# Designing an antibody Fv against an FeS cluster biogenesis protein

The target is an FeS cluster biogenesis domain-containing protein from the Terrabacteria group.

Target sequence: MIWGVKLITITETAAGKLKGILDEEGQPEAALRVIVVPSGQGAQYMLALEDAPKSDDLVLSENGVRVVVDTDSLPLLDGAEIDYADSLDRSGFVISNPNIAPTGGGCACGGNCGCGAAH

Starting Fv: VH: QVQLVQSGAEVKKPGASVKVSCKASGYGFTYSYINWMRQAPGQGLEWMGWIFGETGRTTYADKFQGRVTFTLDTSISTAYMELSRLRSDDTAVYYCARGDPRLILNPGVLVIWGQGTLVTVSS VL: DVVMTQSPLSLPVTLGQPASISCRSSQSLLNGNGNSELHWYLQKPGQSPQLLIYLASYRASGVPDRFSGSGSGTDFTLKISRVEAEDVGVYYCMQTLQSPYTFGQGTKLEIK

Predicted complex (target, then binder):
């Protein structure tokens, strides 16, 4: 471990779903960009498909998919995990981040209950 | 470019059923929520529910529970909305809409809308 | 159900002047990822709704930068810095935090 940094990870389940999305969108070479935007009380997250990473992006390969993070966001995402939650109300990608507390109510998922920053 | 193309206008009598189709071109919709809305003449938008492409799971707004059914045919990338026991106040333009797959965390953001289908219910 | 309340419901505006539309929810729209599940749509005469702003403040692709969204939790604002003729139509806010998803009543923007 060169810098003592724990990198962002993506679970096998989430990577499988992402591959399905990439295939359906006709973009099998695209990666998953993680965007973190500071917001007064915490942070806002976005995940987006990225087909043209910049030369200064950090590109990580895990479970057969690439995850892209810009240099300035990396310290905020140390140890974060991208998963796929399958709930009765809504299925979708979720981020848990040990560096930042959840901002929603008791349910911390990326649209509804079932996701979170639980460590 | 992705489009949602809906079936044409329909005229129905009270008590009948209508089935509106919504065909996606450009992509499949396995990982999408297909939402249905309606808009009565001169009125605002009203959400009816959604169906999830991968699972076929549905959520219906309580107002429509028991009268509406959403279905999918994934082989032809087409979603269907069937509304039964039609009343004159069901006269509206019906819309399908879906999210942008590039907004992975936020599938409820409705980026792509069909052109709308006018359903007229009159005696 | 989450009730979405827009004001004003009718908005006559002089061409080239700013416009502001308020949307208030009956409960917080903040989700677990730090975003408010509040979106703004414009329905131009005779057209389907089109997305303007998502997650309170992000402009959709192709939307001019004279449109901006702000707010968090329960109180949200859509602003147009300089109204143009093509901005005529009905503006809706929509929440997608919890089912049933709900719209505001709509704000009809007209050039006076």
């Amino acid at each position: 471990m060169i810098w003592g940094v724990k990198l962002i990870t993506i679970t096998e389940t989430a990577a499988g779903k992402l591959k399905g999305i990439l295939d359906e969108e006709g973009q099998p070479e695209a990666a998953l960009r993680v965007i973190v935007v500071p917001s007064g009380q915490g942070a806002q997250y976005m995940l987006a498909l990225e087909d043209a990473p910049k030369s200064d992006d950090l590109v990580l390969s895990e479970n057969g998919v690439r995850v892209v993070v810009d240099t300035d966001s990396l310290p905020l995402l140390d140890g974060a995990e991208i998963d796929y939650a399958d709930s009765l109300d809504r299925s979708g990608f979720v981020i848990s981040n040990p560096n930042i507390a959840p901002t929603g109510g008791g349910c911390a998922c990326g649209g509804n209950c079932g996701c979170g920053a639980a460590h | 470019q992705v489009q949602l193309v809906q079936s044409g206008a329909e005229v129905k009598k009270p008590g009948a059923s209508v089935k509106v189709s919504c065909k996606a071109s450009g992509y499949g919709f396995t990982y999408s929520y297909i939402n249905w809305m309606r808009q009565a003449p001169g009125q605002g938008l009203e959400w009816m529910g959604w169906i999830f492409g991968e699972t076929g799971r549905t959520t219906y707004a309580d107002k429509f529970q028991g009268r509406v059914t959403f279905t999918l045919d994934t082989s032809i990338s087409t979603a269907y909305m069937e509304l039964s026991r039609l009343r004159s106040d069901d006269t509206a333009v019906y819309y399908c809409a879906r999210g942008d797959p590039r907004l992975i965390l936020n599938p409820g953001v409705l980026v792509i809308w069909g052109q709308g289908t006018l359903v007229t219910v009159s005696s | 159900d989450v009730v979405m309340t827009q004001s004003p419901l009718s908005l006559p505006v002089t061409l080239g002047q700013p416009a502001s539309i308020s949307c208030r929810s009956s409960q917080s729209l903040l989700n677990g990822n730090g975003n408010s599940e509040l979106h703004w749509y414009l329905q131009k005469p005779g057209q389907s709704p089109q997305l303007l702003i998502y997650l309170a403040s992000y402009r959709a692709s192709g939307v001019p930068d004279r449109f901006s969204g702000s707010g968090s939790g329960t109180d949200f604002t859509l602003k147009i810095s300089r109204v143009e003729a093509e901005d005529v139509g009905v503006y809706y806010c929509m929440q997608t935090l919890q089912s049933p998803y709900t719209f505001g009543q709509g704000t009809k923007l007209e050039i006076k």

All structures and binding outcomes here are computed predictions, and none comes from an assay. Residues are numbered sequentially along each chain.

The target site spans a helix carrying Lys17, Ile21, Glu24 and Glu25, largely hydrophobic strands around Tyr45, Met46, Leu47 and Phe93, and loops containing Arg90 and Thr103. Initially, the heavy chain meets the helix, the strands and the Arg90 loop, while light-chain CDR-L1 lies against target Gln44 and Tyr45.

## 1. Heavy-chain I104L

Heavy-chain I104L gives higher predicted affinity than the starting design. In CDR-H3, isoleucine contacts target Leu32, Leu47 and Phe93 and shares a backbone hydrogen bond with Leu47. Leucine gives up that bond and exchanges Leu32 for Ile21. Branching farther from the backbone may fit this hydrophobic patch better. The variant becomes the current lead.

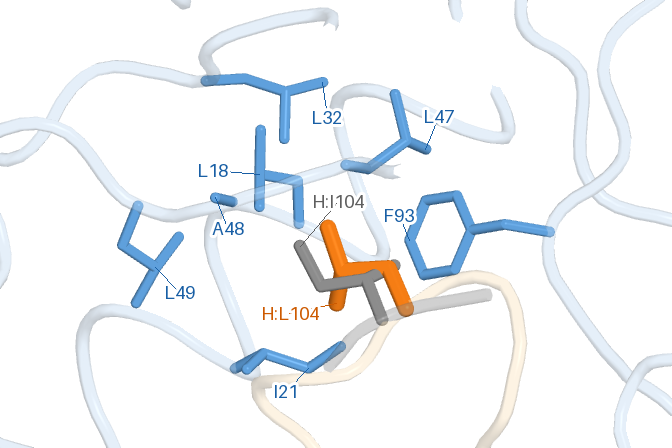
Heavy-chain I104L, with the old side chain in gray, the new one in orange, and target residues including Ile21, Leu47 and Phe93 in blue. Only one of the repeated predictions is pictured each time, with dashes for its possible hydrogen bonds; the discussion ignores those that don't recur across predictions.

## 2. Heavy-chain L105I and light-chain S99M

Together, heavy-chain L105I and light-chain S99M underperform the current lead in silico. Heavy-chain Leu105 rests against target residues 45–47 and 93–95, whereas isoleucine, in a shifted pose, keeps only Met46. Light-chain position 99 is peripheral before and after. Lost hydrophobic packing probably outweighs the new bonds from heavy-chain Arg102 to target Leu49 and Asp51, though neither substitution is tested alone.

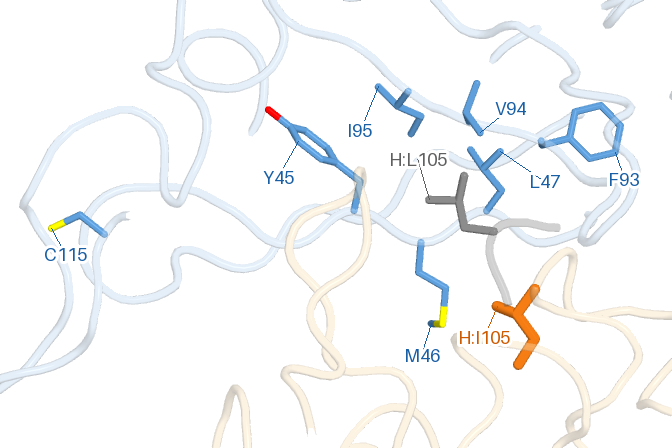
Heavy-chain L105I among target Tyr45, Met46, Leu47 and Phe93.

## 3. Heavy-chain R98S

With heavy-chain R98S, predicted affinity is about the same. This CDR-H3 arginine only grazes target Glu25 in the current lead, and serine makes no lasting contact. The pose shifts, adding packing from heavy-chain Tyr33 and Trp50 onto the target's Arg90 loop. The arginine seems dispensable here, but the current lead stands.

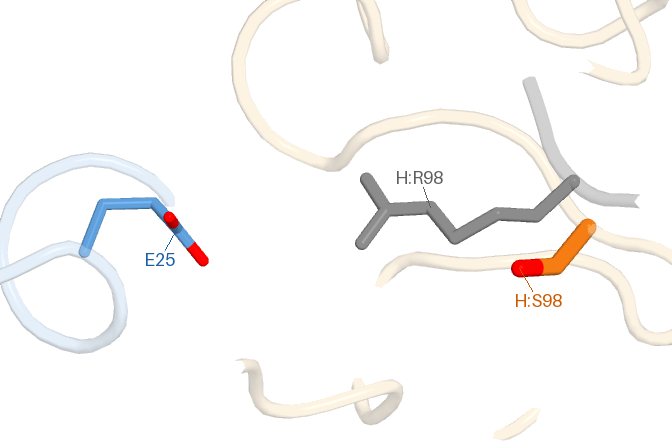
Heavy-chain R98S with target Glu25.

## 4. Heavy-chain Y33R and light-chain Y58Q

The variant combining heavy-chain Y33R and light-chain Y58Q roughly matches the current lead in silico and is not kept. Although the pose moves, the CDR-H1 arginine preserves the hydrogen bond to the backbone of target Ser91, and the CDR-L2 glutamine still lies against target Met46. Each apparently covers the role of the tyrosine it replaces.

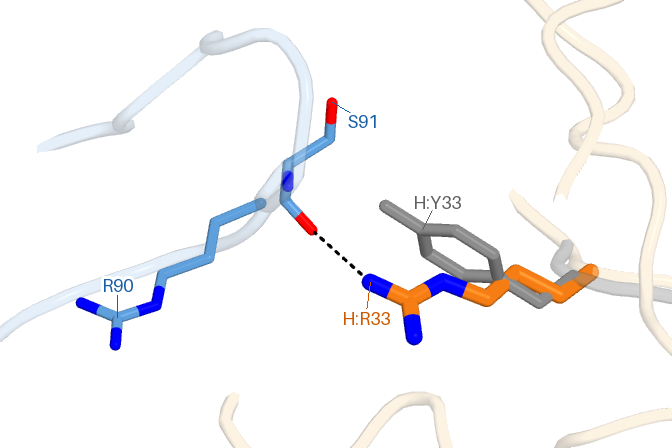
Heavy-chain Y33R beside target Arg90 and Ser91.

## 5. Light-chain Y58N

Light-chain Y58N leaves predicted affinity essentially unchanged, so the current lead stays. The smaller asparagine loses most of the contact with target Met46. In the altered pose, light-chain Glu37 and Thr96 bond to target Arg90, which may compensate. An aromatic ring appears optional at this position.

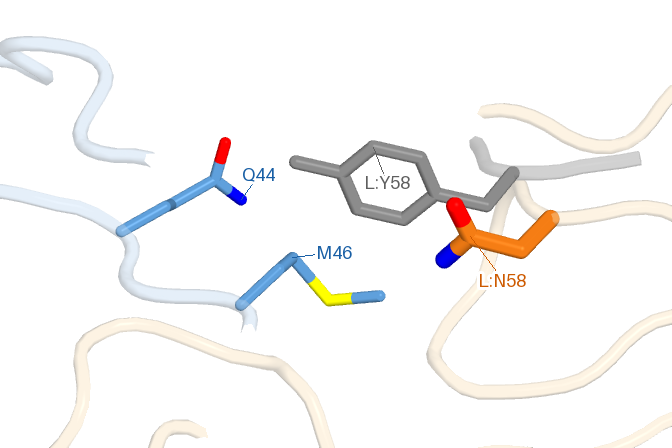
Light-chain Y58N near target Gln44 and Met46.

## 6. Light-chain N35F

Predicted affinity is lower with light-chain N35F. The CDR-L1 asparagine hydrogen-bonds to the backbone of target Tyr45, which a phenyl ring cannot do. The ring instead leans on target Gln44, Tyr45 and Met46, the pose shifts, and light-chain Asn33 loses its backbone bond to Tyr45. Added packing seems a poor exchange for hydrogen bonds along this strand.

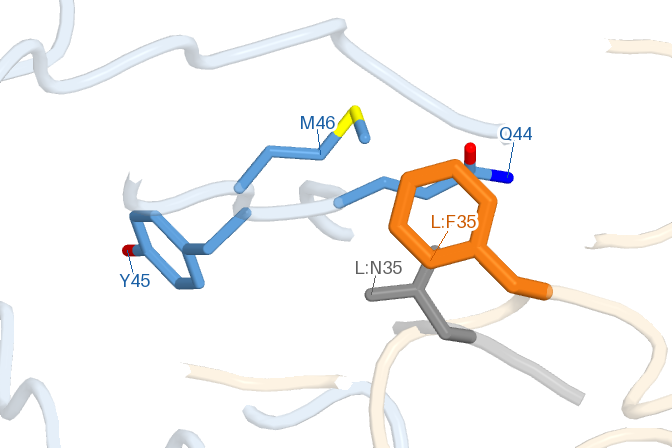
Light-chain N35F alongside target Gln44, Tyr45 and Met46.

## 7. Light-chain N31W and N35S

Light-chain N31W with N35S underperforms in silico by a wide margin. In the current lead, these CDR-L1 positions bond to the backbones of target Gly104 and Tyr45, respectively. The variant cannot be placed reliably on the target, so its contacts are unknown and neither substitution can be singled out.

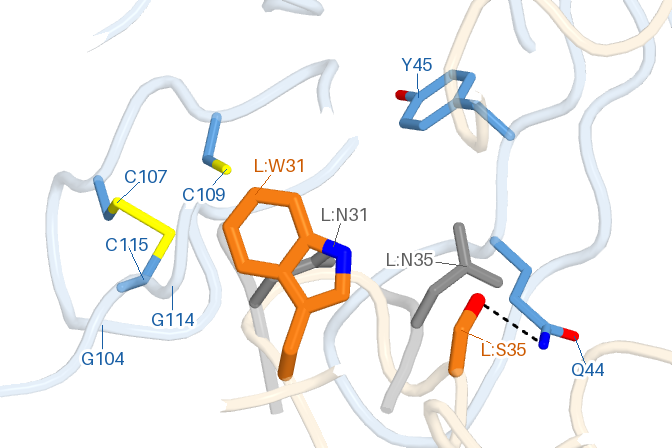
Light-chain N31W and N35S with target Gln44, Tyr45 and Gly104.

## 8. Light-chain G34S

Light-chain G34S lowers predicted affinity. The glycine backbone bonds to target Gln44 and Thr103, while serine bonds only to Thr103. As the pose moves, light-chain Asn35 gains contact with target Gln44, but both it and Asn33 lose their bonds to the target's Tyr45 backbone. Glycine may allow a loop shape that keeps these neighbors aligned.

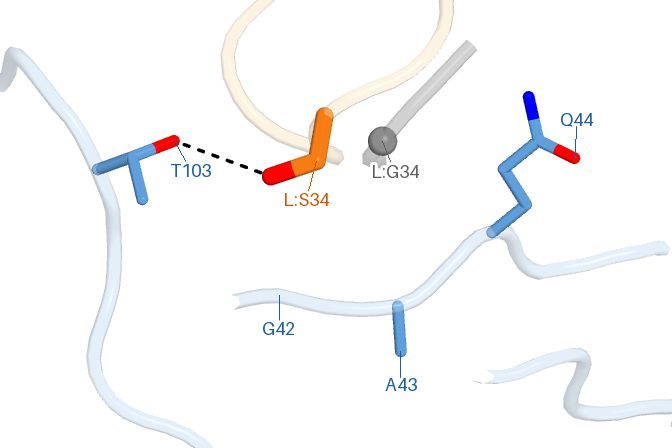
Light-chain G34S near target Ala43, Gln44 and Thr103.

## 9. Heavy-chain Y31V

For heavy-chain Y31V, predicted affinity is far lower. The CDR-H1 tyrosine covers target Gly20, Ile21 and Glu24, where glycine leaves room for a ring against the helix. Valine is plausibly too short to do the same, but no dependable pose is available to confirm this.

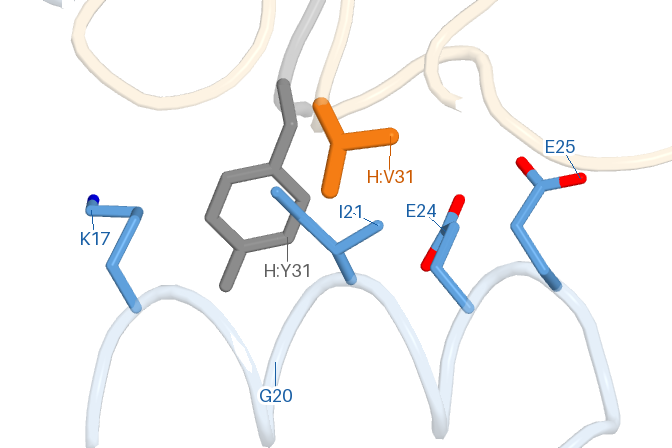
Heavy-chain Y31V with target Gly20, Ile21 and Glu24.

## 10. Light-chain G32S and L97F

Light-chain G32S and L97F together outperform the current lead in silico. Position 32 only brushes the target loop around Thr103, before and after. In CDR-L3, position 97 trades packing against target Gly106 for a glancing contact with Gly111.

These contacts do not explain the gain. New hydrogen bonds elsewhere may contribute, from light-chain Asn35 and Tyr58 to target Gln44 and from light-chain Tyr101 to target Arg90. Both substitutions enter the current lead, their separate effects unknown.

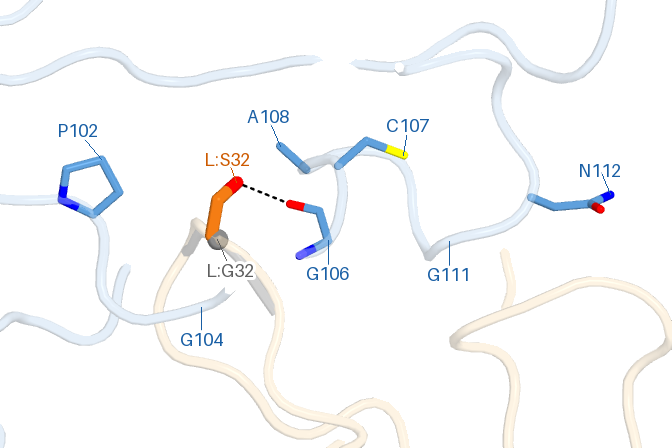
Light-chain G32S near target Pro102, Gly104, Cys107 and Ala108.

## 11. Light-chain E37V

Light-chain E37V strongly underperforms the current lead in silico. The CDR-L1 glutamate lies against target Gly110, and valine has no persistent partner. So small a loss hardly explains the result. The negative charge may matter, since this glutamate pairs with target Arg90 in variant 5.

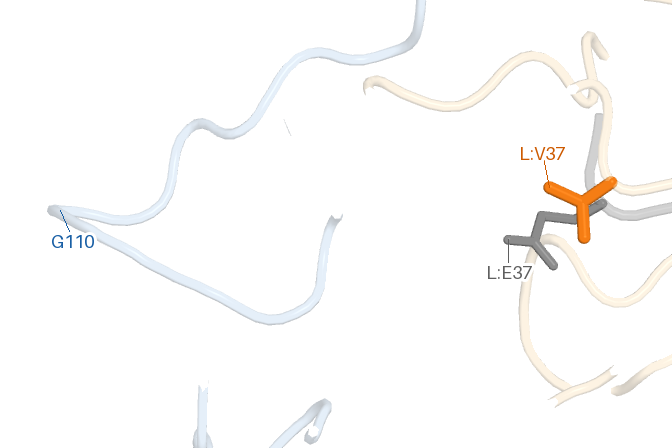
Light-chain E37V with target Gly110.

## 12. Heavy-chain P101N

Predicted affinity falls with heavy-chain P101N. Proline rests on target Glu25. Asparagine keeps that contact, adds a hydrogen bond to it and reaches target Ile21, so the contacts do not account for the drop. Proline's rigidity may help hold CDR-H3 in shape.

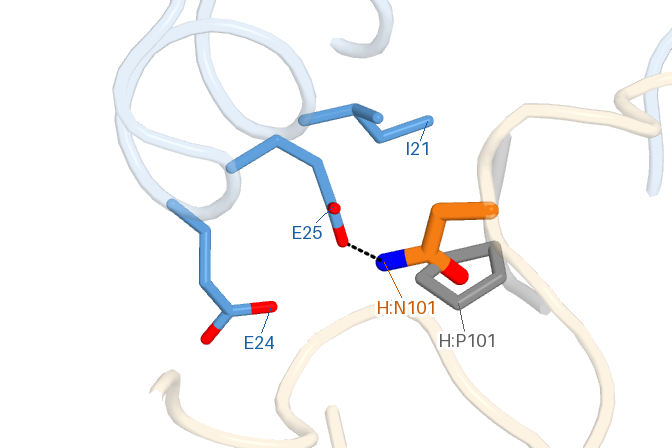
Heavy-chain P101N beside target Ile21, Glu24 and Glu25.

## 13. Heavy-chain Y33N

Heavy-chain Y33N underperforms in silico. Tyrosine lies against target Arg90 and bonds to the Ser91 backbone, whereas asparagine does neither, and some contacts with the target helix also disappear. Because arginine retains the Ser91 bond in variant 4, a long hydrogen-bonding side chain seems to be what is needed.

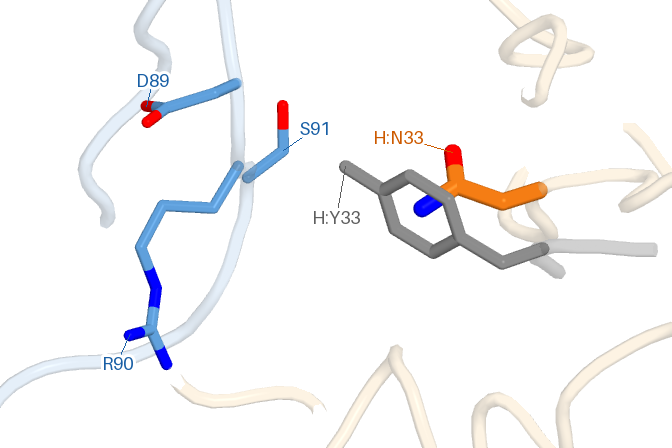
Heavy-chain Y33N near target Asp89, Arg90 and Ser91.

## 14. Heavy-chain G28S and light-chain F97R

Pairing heavy-chain G28S with light-chain F97R makes little difference to predicted affinity, and neither is kept. The CDR-H1 serine gains a hydrogen bond to target Glu24 while heavy-chain Thr30 loses its backbone bond there, perhaps an even trade. Light-chain position 97 stays marginal, skimming target Asp89 instead of Gly111.

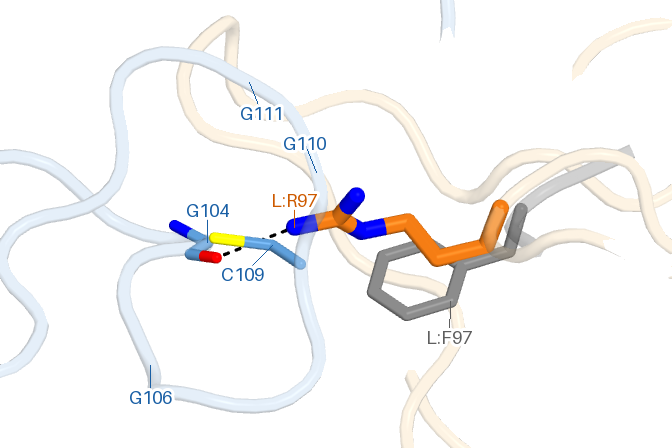
Light-chain F97R with target Gly106, Gly110 and Gly111.

## 15. Light-chain N33R

Light-chain N33R gives much lower predicted affinity. Arginine keeps asparagine's backbone bond and packing with target Tyr45, but it brings a positive charge close to target Arg90. Repulsion is the likely cause.

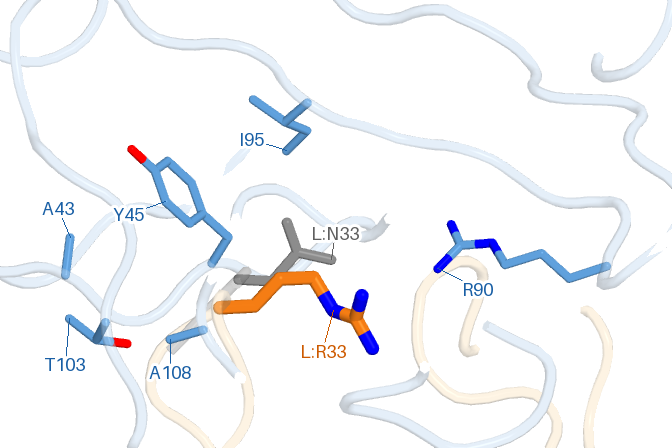
Light-chain N33R among target Tyr45, Arg90 and Ile95.

## 16. Heavy-chain G108Y

Heavy-chain G108Y outperforms the current lead in silico and is kept. The CDR-H3 glycine scarcely reaches target Arg90, while tyrosine lies against it and hydrogen-bonds to the Ser91 backbone. A ring with a polar tip probably suits this pairing of an arginine and accessible backbone. Elsewhere, heavy-chain Pro101 meets target Ile21, heavy-chain Arg102 forms a salt bridge with target Glu25, and light-chain Ser32 gains a backbone bond to target Thr103.

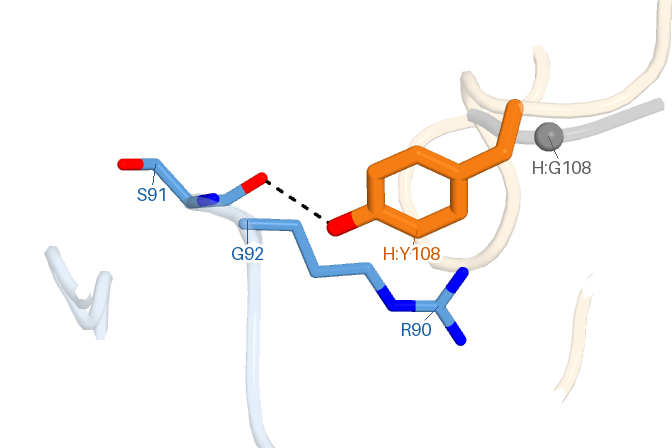
Heavy-chain G108Y beside target Arg90, Ser91 and Gly92.

## The final design

Variant 16 is the best overall, carrying heavy-chain I104L and G108Y with light-chain G32S and L97F. Its predicted affinity is far higher than that of the starting design, and its interface is modelled with moderate confidence.

Final Fv: VH: QVQLVQSGAEVKKPGASVKVSCKASGYGFTYSYINWMRQAPGQGLEWMGWIFGETGRTTYADKFQGRVTFTLDTSISTAYMELSRLRSDDTAVYYCARGDPRLLLNPYVLVIWGQGTLVTVSS VL: DVVMTQSPLSLPVTLGQPASISCRSSQSLLNSNGNSELHWYLQKPGQSPQLLIYLASYRASGVPDRFSGSGSGTDFTLKISRVEAEDVGVYYCMQTFQSPYTFGQGTKLEIK

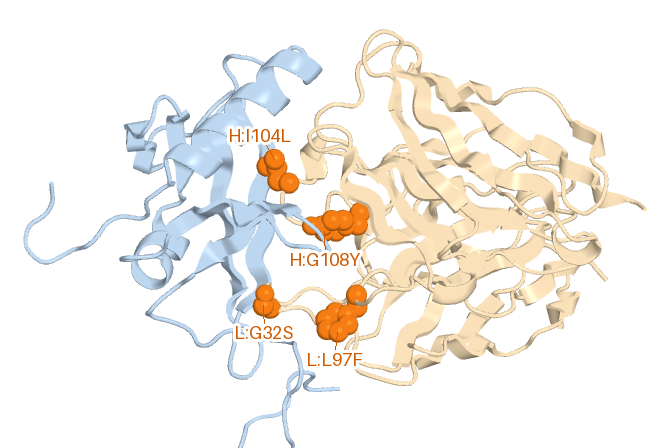
The final complex, with the target in pale blue, the binder in pale orange and side chains that differ from the start as orange spheres.

## What this target wants from a binder

On the target's hydrophobic strands, the predictions favor leucines at heavy-chain positions 104 and 105. At the helix they favor the ring of heavy-chain Tyr31 and the rigid Pro101. Around target Arg90 and Ser91, they favor long hydrogen-bonding side chains at heavy-chain positions 33 and 108, with tyrosine serving at both, and an acidic light-chain Glu37.

In the light chain, the predictions favor keeping Asn33, Gly34 and Asn35, the segment that bonds to the backbone of target Tyr45, and adding Ser32 and Phe97 as a pair. Light-chain position 58 and heavy-chain position 98 tolerate the replacements tried.

The predictions argue against shortening heavy-chain Tyr31 or Tyr33, exchanging CDR-L1 hydrogen bonds for bulk, and placing a positive charge at light-chain position 33, next to target Arg90.